# Reading the interface of a SarZ minibinder

The starting design is an 87-residue, three-helix minibinder that lays its first two helices against the HTH-type transcriptional regulator SarZ. All the structures and changes in binding described here are computed, not measured.

Target sequence: MCFAIYSTNLAYSRVYKPVLEKLGLTYPQYVTIICLWEEDNQTVKSLSEKLFLEPSTMTPMLKRLETMGYVRRERDTEDERSVRVTLTEAGRQLREKAFEYREITAKAAGLSAEEFRVLQKAIVNLRTNLLKAAGD

Starting binder: SELENFNAADALNEAFNQYVFFALVAAMTTDKEVLRQYRNLKSAFSKFFVAVMRAESEDDLPELLRLHKRYQAALKRIVAAWIKASQ

On binder helix 1, Leu12, Asn13, Phe16 and Asn17 gather around the target's Thr26–Pro28 segment, while Tyr19, Val20, Ala23 and Leu24 surround target Phe52. On binder helix 2, Phe45, Phe49, Val50 and Met53 cover a patch that includes target Leu53, Thr57, Pro60 and Met61. Salt bridges join binder Asp10 to target Lys17 and binder Lys42 to target Glu54.

Each step mutates the current lead, the best binder so far, and is judged against it.

## Step 1: Phe49→Tyr

Phe49→Tyr in the binder is expected to lower affinity for the target sharply. The phenylalanine sits among target Pro28, Leu53, Thr57 and Met61. The variant cannot be placed reliably, but this largely nonpolar site probably lacks the room or a partner for an added hydroxyl.

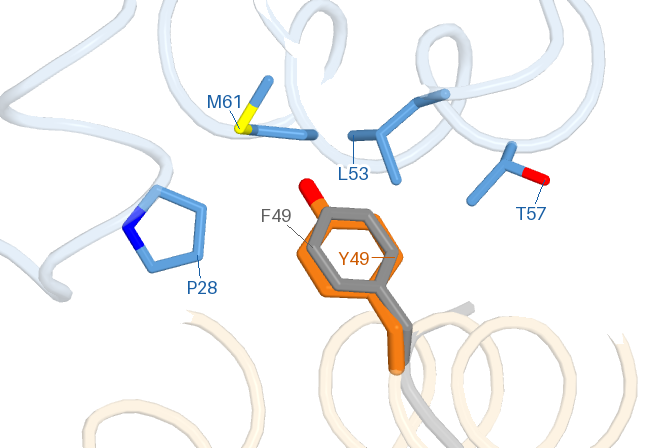
Phe49→Tyr, with the old side chain in gray, the new one in orange, and target Pro28, Leu53, Thr57 and Met61 in blue. Dashes in these pictures mark polar contacts in a single prediction; the text goes by what most predictions agree on, which may be fewer bonds.

## Step 2: Leu12→Met, Asn13→Thr, Tyr19→Ser, Phe21→Ile

Adding Leu12→Met, Asn13→Thr, Tyr19→Ser and Phe21→Ile should, by prediction, make binding much weaker. In the lead, binder Leu12 touches target Thr26 and Pro28, and binder Phe21 touches target Cys2 and Tyr6. Binder Asn13 and Tyr19 hydrogen-bond to the backbone of target Tyr27 and Phe52, respectively. No convincing complex emerges for the variant. Removing two aromatic rings may be costly, but no single mutation can be blamed.

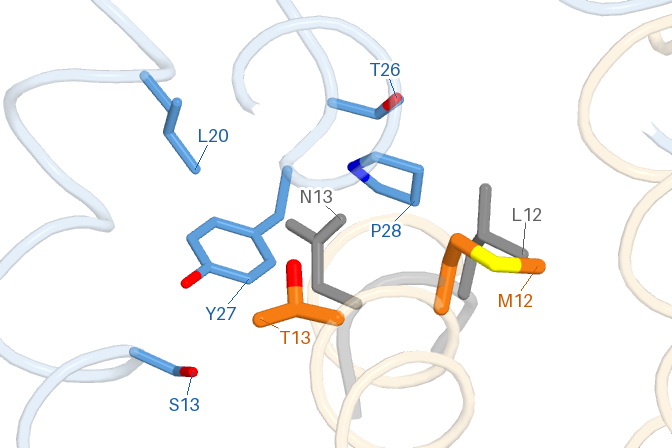
Asn13→Thr and Leu12→Met beside target Ser13, Leu20, Thr26, Tyr27 and Pro28.

## Step 3: Leu12→Met, Asn17→Thr, Met53→Arg

In silico, the affinity of the Leu12→Met, Asn17→Thr, Met53→Arg variant declines steeply, and its placement is uncertain. Besides altering binder Leu12, it replaces Asn17, which hydrogen-bonds to target Asn9 and Ser13, and binder Met53, which rests against target Gln29, Pro60 and Met61. An arginine there would bring positive charge near target Arg64, one plausible source of the penalty.

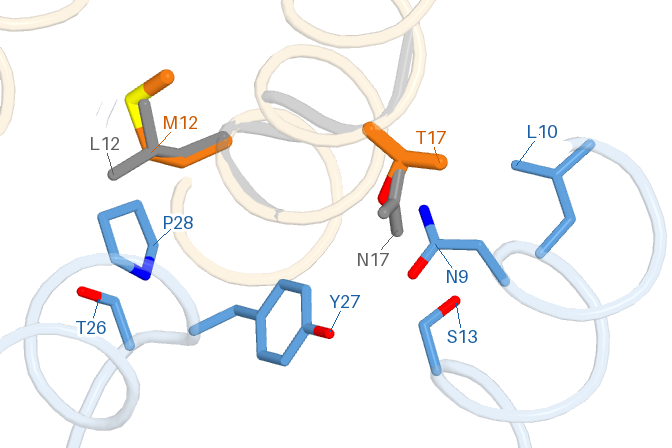
Asn17→Thr and Leu12→Met, overlaid on the earlier design's pose, with target Asn9, Ser13, Thr26, Tyr27 and Pro28.

## Step 4: Glu2→Asp

For Glu2→Asp, the computed call on binding is essentially unchanged. Neither side chain makes lasting contact with SarZ from this loop at the binder's N-terminus, so the starting design remains the lead.

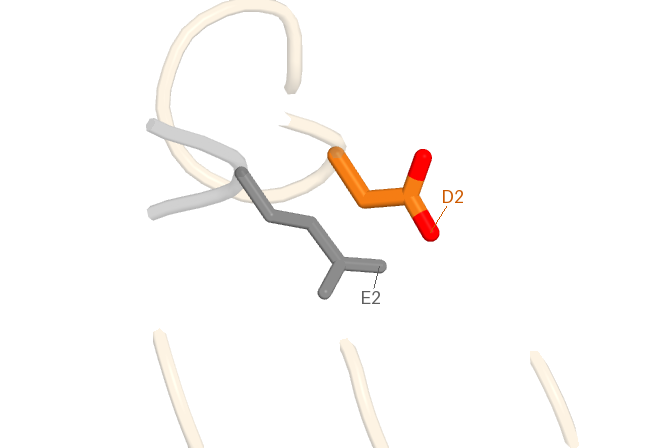
Glu2→Asp, with no target residue near enough to draw.

## Step 5: Phe16→Ile, Leu24→Met, Lys42→Met

The binder bearing Phe16→Ile, Leu24→Met and Lys42→Met is predicted to underperform the current lead badly. Binder Phe16 normally spans target Tyr27, Pro28 and Leu51, binder Leu24 meets target Phe52, and binder Lys42 pairs with target Glu54. Giving up a broad ring and a salt bridge together could explain the drop, though there is no trustworthy structure of the variant to check.

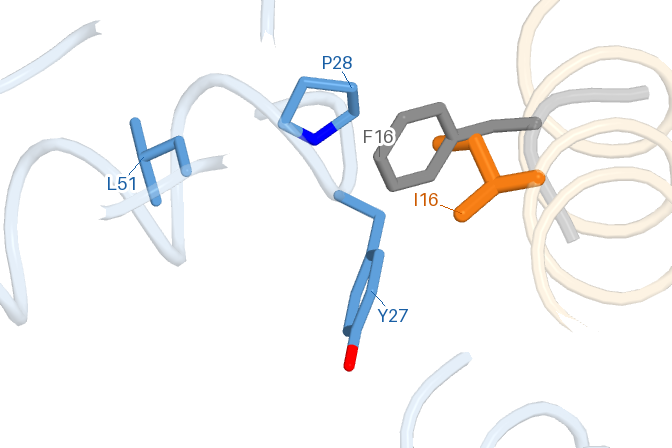
Phe16→Ile with target Tyr27, Pro28 and Leu51.

## Step 6: Ala27→Lys

Ala27→Lys in the binder is expected to raise affinity. The alanine has no persistent target contact, whereas lysine lies along target Phe52 and forms a salt bridge with Asp136, the target's last residue. Its hydrocarbon stem and charged tip seem well matched to an aromatic ring with an acid nearby. This variant becomes the lead.

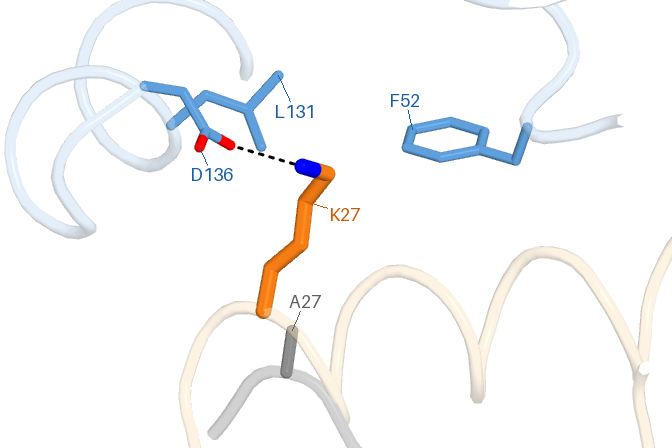
Ala27→Lys with target Phe52, Leu131 and Asp136.

## Step 7: Tyr19→Leu

Adding Tyr19→Leu should make modelled binding weaker. The tyrosine leans on target Phe52 and Leu53 and hydrogen-bonds to the Phe52 backbone. Leucine only grazes those residues and has no hydroxyl to offer. Hydrogen bonds shift elsewhere, including a new one from binder Ser46 to target Thr57, but apparently do not compensate. Tyr19 stays.

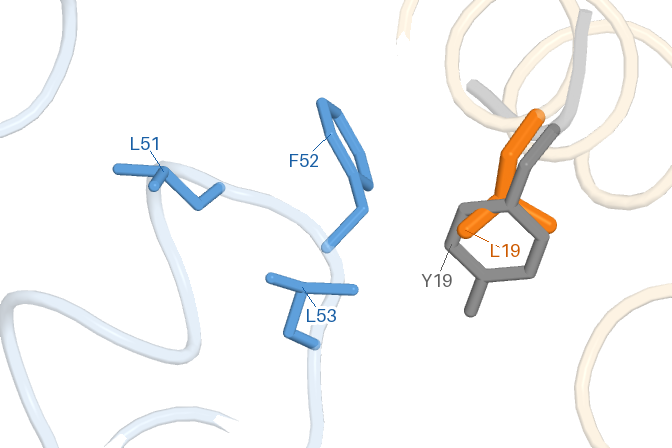
Tyr19→Leu with target Leu51, Phe52 and Leu53.

## Step 8: Lys27→Tyr

In silico, the Lys27→Tyr variant's affinity declines relative to the current lead. Tyrosine still reaches target Asp136, but a hydrogen bond replaces the salt bridge and the contact with target Phe52 goes. Binder Met28 also comes away from target Leu130. Reach alone seems insufficient here, and the flexible, charged lysine is kept.

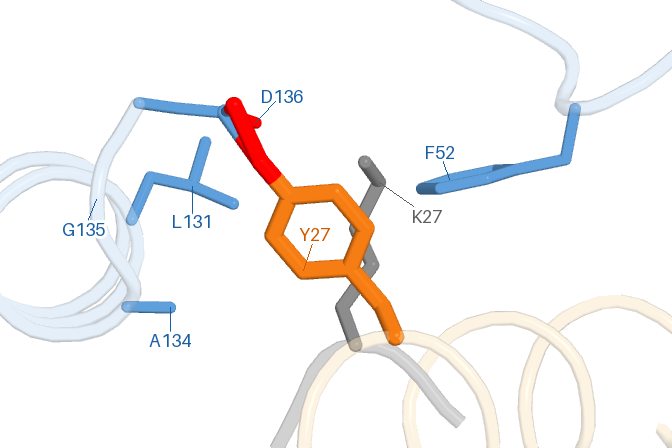
Lys27→Tyr with target Phe52, Leu131, Ala134, Gly135 and Asp136.

## Step 9: Val52→Tyr

For Val52→Tyr, the computed call is improved binding. Valine merely brushes target Arg64, while the longer tyrosine settles against target Thr26, and binder Phe16 picks up target Leu53. The ring probably helps by covering surface that valine cannot reach. Tyr52 joins Lys27 in the lead.

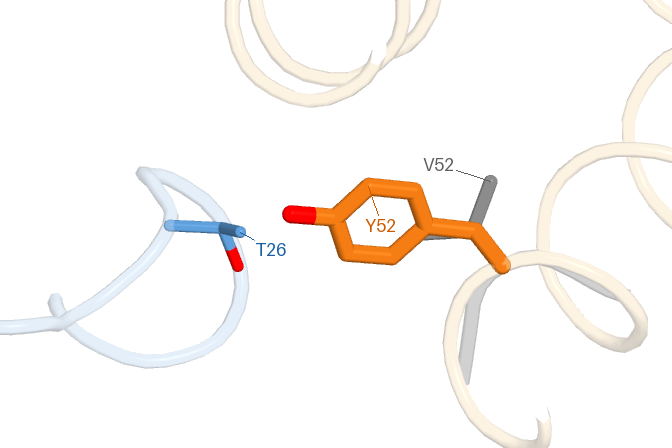
Val52→Tyr beside target Thr26.

## Step 10: Phe45→Val

The binder bearing Phe45→Val falls far behind the current lead in predicted binding. The phenylalanine rests on target Leu53, and valine loses hold of the target altogether. Binder Phe16 also loses target Leu53, and binder Phe49 loses target Met61. Despite some new contacts elsewhere, this suggests that the ring supports a whole hydrophobic cluster, and Phe45 is retained.

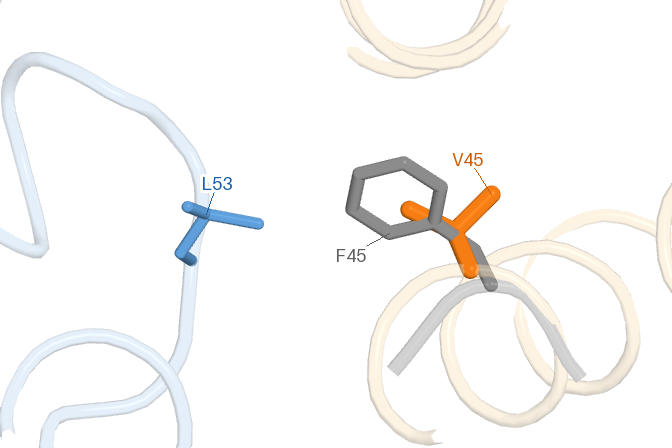
Phe45→Val beside target Leu53.

## Step 11: Arg54→Glu

Arg54→Glu in the binder is expected to leave affinity intact. The arginine lies against target Pro60, which glutamate scarcely reaches. Since even a charge reversal makes little difference, this side chain probably contributes little. The lead is unchanged.

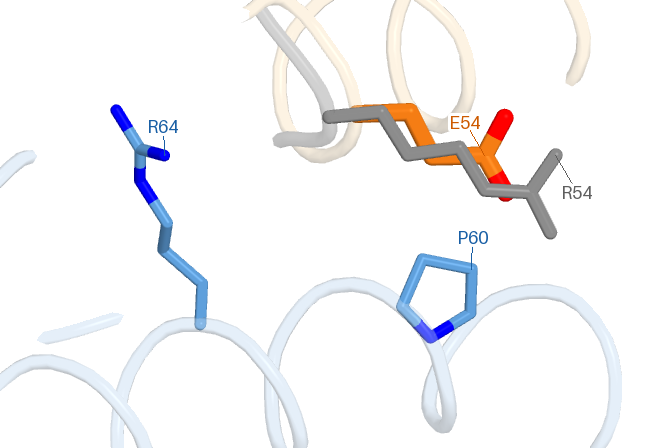
Arg54→Glu with target Pro60 and Arg64.

## Step 12: Lys42→Arg

Adding Lys42→Arg should make predicted binding no different. Arginine preserves the salt bridge to target Glu54, though it fits less closely, and binder Tyr19 loses its contacts with target Phe52 at no evident cost. Either positive residue seems to serve, and the lead keeps lysine.

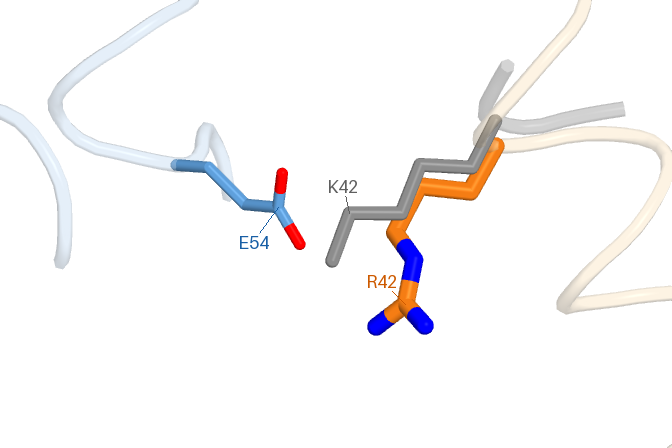
Lys42→Arg beside target Glu54.

## Step 13: Asn13→Ser, Phe49→Leu, Met53→Glu, Leu75→His

In silico, affinity improves over the current lead with Asn13→Ser, Phe49→Leu, Met53→Glu and Leu75→His together. Binder Glu53 keeps methionine's contacts with target Pro60 and Met61, and adds a hydrogen bond to target Gln29 and a salt bridge to target Arg64. Binder Ser13 preserves the hydrogen bond to the backbone of target Tyr27.

Binder Leu49 retains only target Thr57 from the ring's former partners, and binder His75, on helix 3, just skims target Tyr6. The new polar pairing at binder position 53 is an attractive explanation, but it is not tested alone. All four mutations are carried forward.

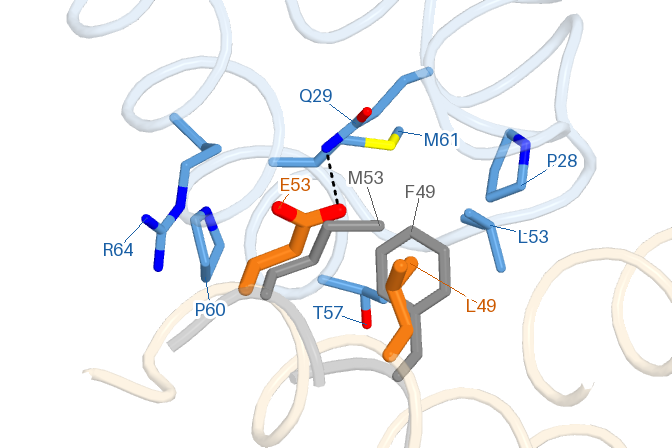
Met53→Glu and Phe49→Leu with target Pro28, Gln29, Leu53, Thr57, Pro60, Met61 and Arg64.

## Step 14: Ser13→Asn, Arg54→Glu, Ser86→Asn

For Ser13→Asn, Arg54→Glu and Ser86→Asn, the computed call on binding is about the same, so none is adopted. Binder Asn13 bonds to the backbone of target Tyr27 just as serine does, binder Glu54 still meets target Pro60, and binder position 86 stays off the interface. Serine and asparagine look interchangeable, which argues against serine driving the previous gain.

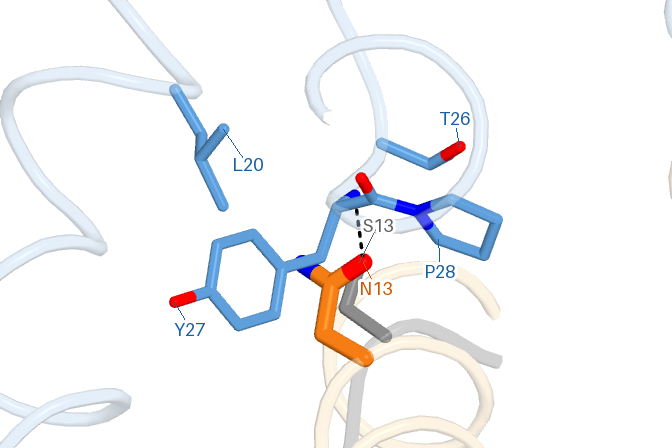
Ser13→Asn with target Leu20, Thr26, Tyr27 and Pro28.

## Step 15: Ser13→Ile, Lys27→Leu, Glu53→Asp, Arg54→Ile

The binder bearing Ser13→Ile, Lys27→Leu, Glu53→Asp and Arg54→Ile is predicted to underperform by a wide margin and is set aside. Binder Ile13 touches more of the target but cannot hydrogen-bond through its side chain to target Tyr27. Binder Leu27 keeps target Phe52 but gives up target Leu131 and the bridge to Asp136. Binder Asp53 lacks glutamate's hydrogen bond to target Gln29 and salt bridge to Arg64, and binder Ile54 makes only glancing contact. The combined loss of polar interactions probably outweighs the added nonpolar contact.

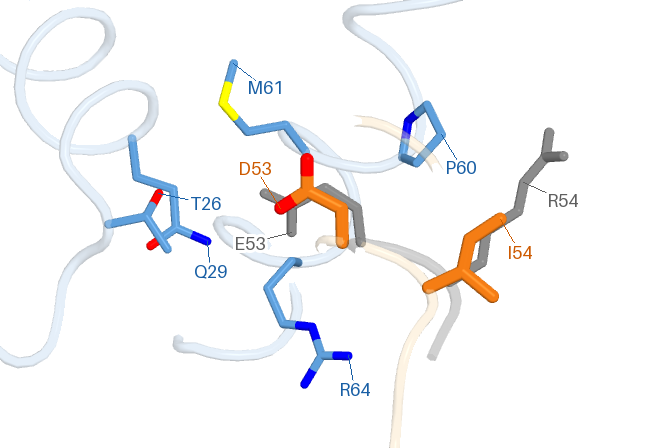
Glu53→Asp and Arg54→Ile with target Thr26, Gln29, Pro60, Met61 and Arg64.

## Step 16: Asn17→Ala, Glu53→Asp, Ile83→Lys

Asn17→Ala, Glu53→Asp and Ile83→Lys in the binder are together expected to raise affinity, and all three enter the lead. Binder Ala17 stays against target Tyr27 but gives up a hydrogen bond to target Asn9. This time binder Asp53 does hydrogen-bond to target Gln29, and it lies against target Arg64 without a salt bridge. Binder position 83 has no lasting target contact before or after.

These contacts do not readily explain the gain. The result does suggest that aspartate alone is not responsible for the drop in step 15.

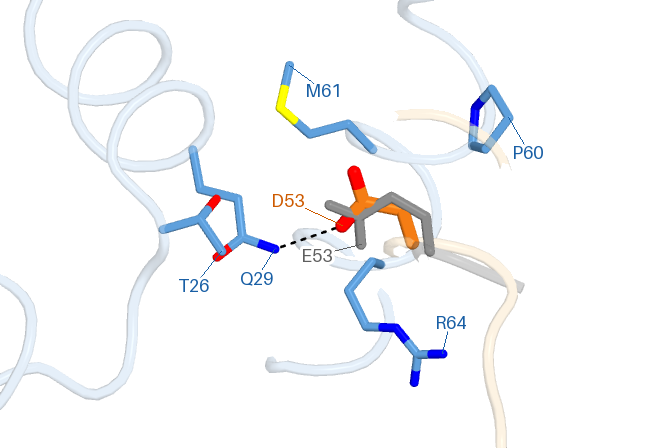
Glu53→Asp with target Thr26, Gln29, Pro60, Met61 and Arg64.

## Step 17: Arg54→Thr

Adding Arg54→Thr should leave modelled binding much as it is. Threonine rests on target Pro60 as arginine does, again suggesting a permissive position. The lead keeps Arg54.

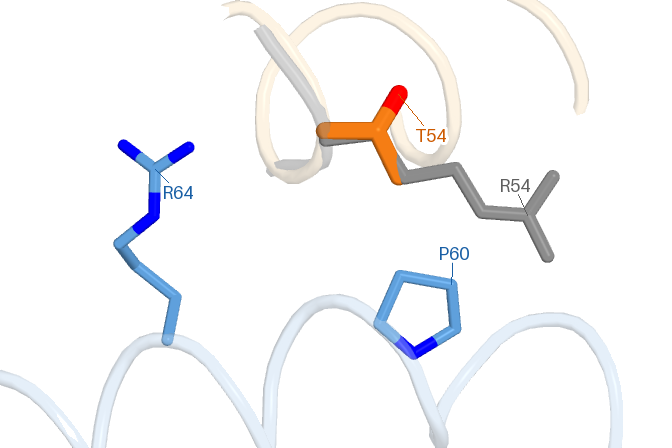
Arg54→Thr with target Pro60 and Arg64.

## What SarZ wants from a binder

The best design is the lead from step 16: SELENFNAADALSEAFAQYVFFALVAKMTTDKEVLRQYRNLKSAFSKFLVAYDRAESEDDLPELLRLHKRYQAAHKRIVAAWKKASQ

It differs from the start by Asn13→Ser, Asn17→Ala, Ala27→Lys, Phe49→Leu, Val52→Tyr, Met53→Asp, Leu75→His and Ile83→Lys. Its interface is modelled with confidence, and its predicted binding is far better than the starting design's.

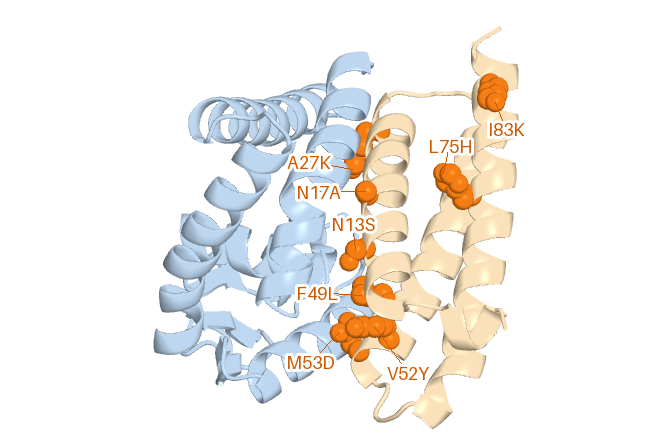
The final complex, with the target in pale blue, the binder in pale orange, and side chains that differ from the start as orange spheres.

The predictions favor an aromatic core: binder Phe16 against target Tyr27 and Pro28, binder Tyr19 on target Phe52 and its backbone, and binder Phe45 on target Leu53. Single mutations support Tyr19 and Phe45, while the case for Phe16 rests on its contacts and one combined variant. Two additions help individually: a tyrosine at binder position 52, reaching target Thr26, and a lysine at binder position 27, near the target's C-terminus. In the final model that lysine touches target Leu131 without bridging to Asp136, so its stem may matter as well as its charge.

Around this core, the favored binders have a small hydrogen-bonding residue at position 13, a positive charge at 42 facing target Glu54, and an acid at 53 near target Gln29 and Arg64. These preferences are less certain because they depend largely on combined mutations. Binder position 17 accepts alanine, 49 accepts phenylalanine or leucine, and 54 tolerates arginine, glutamate or threonine.

In the binder, the predictions argue against tyrosine at 49 or 27 and against smaller aliphatic residues in place of the rings at 19 and 45. More tentatively, they disfavor arginine at 53 and trading the polar groups at 13 and 27 for purely hydrophobic side chains.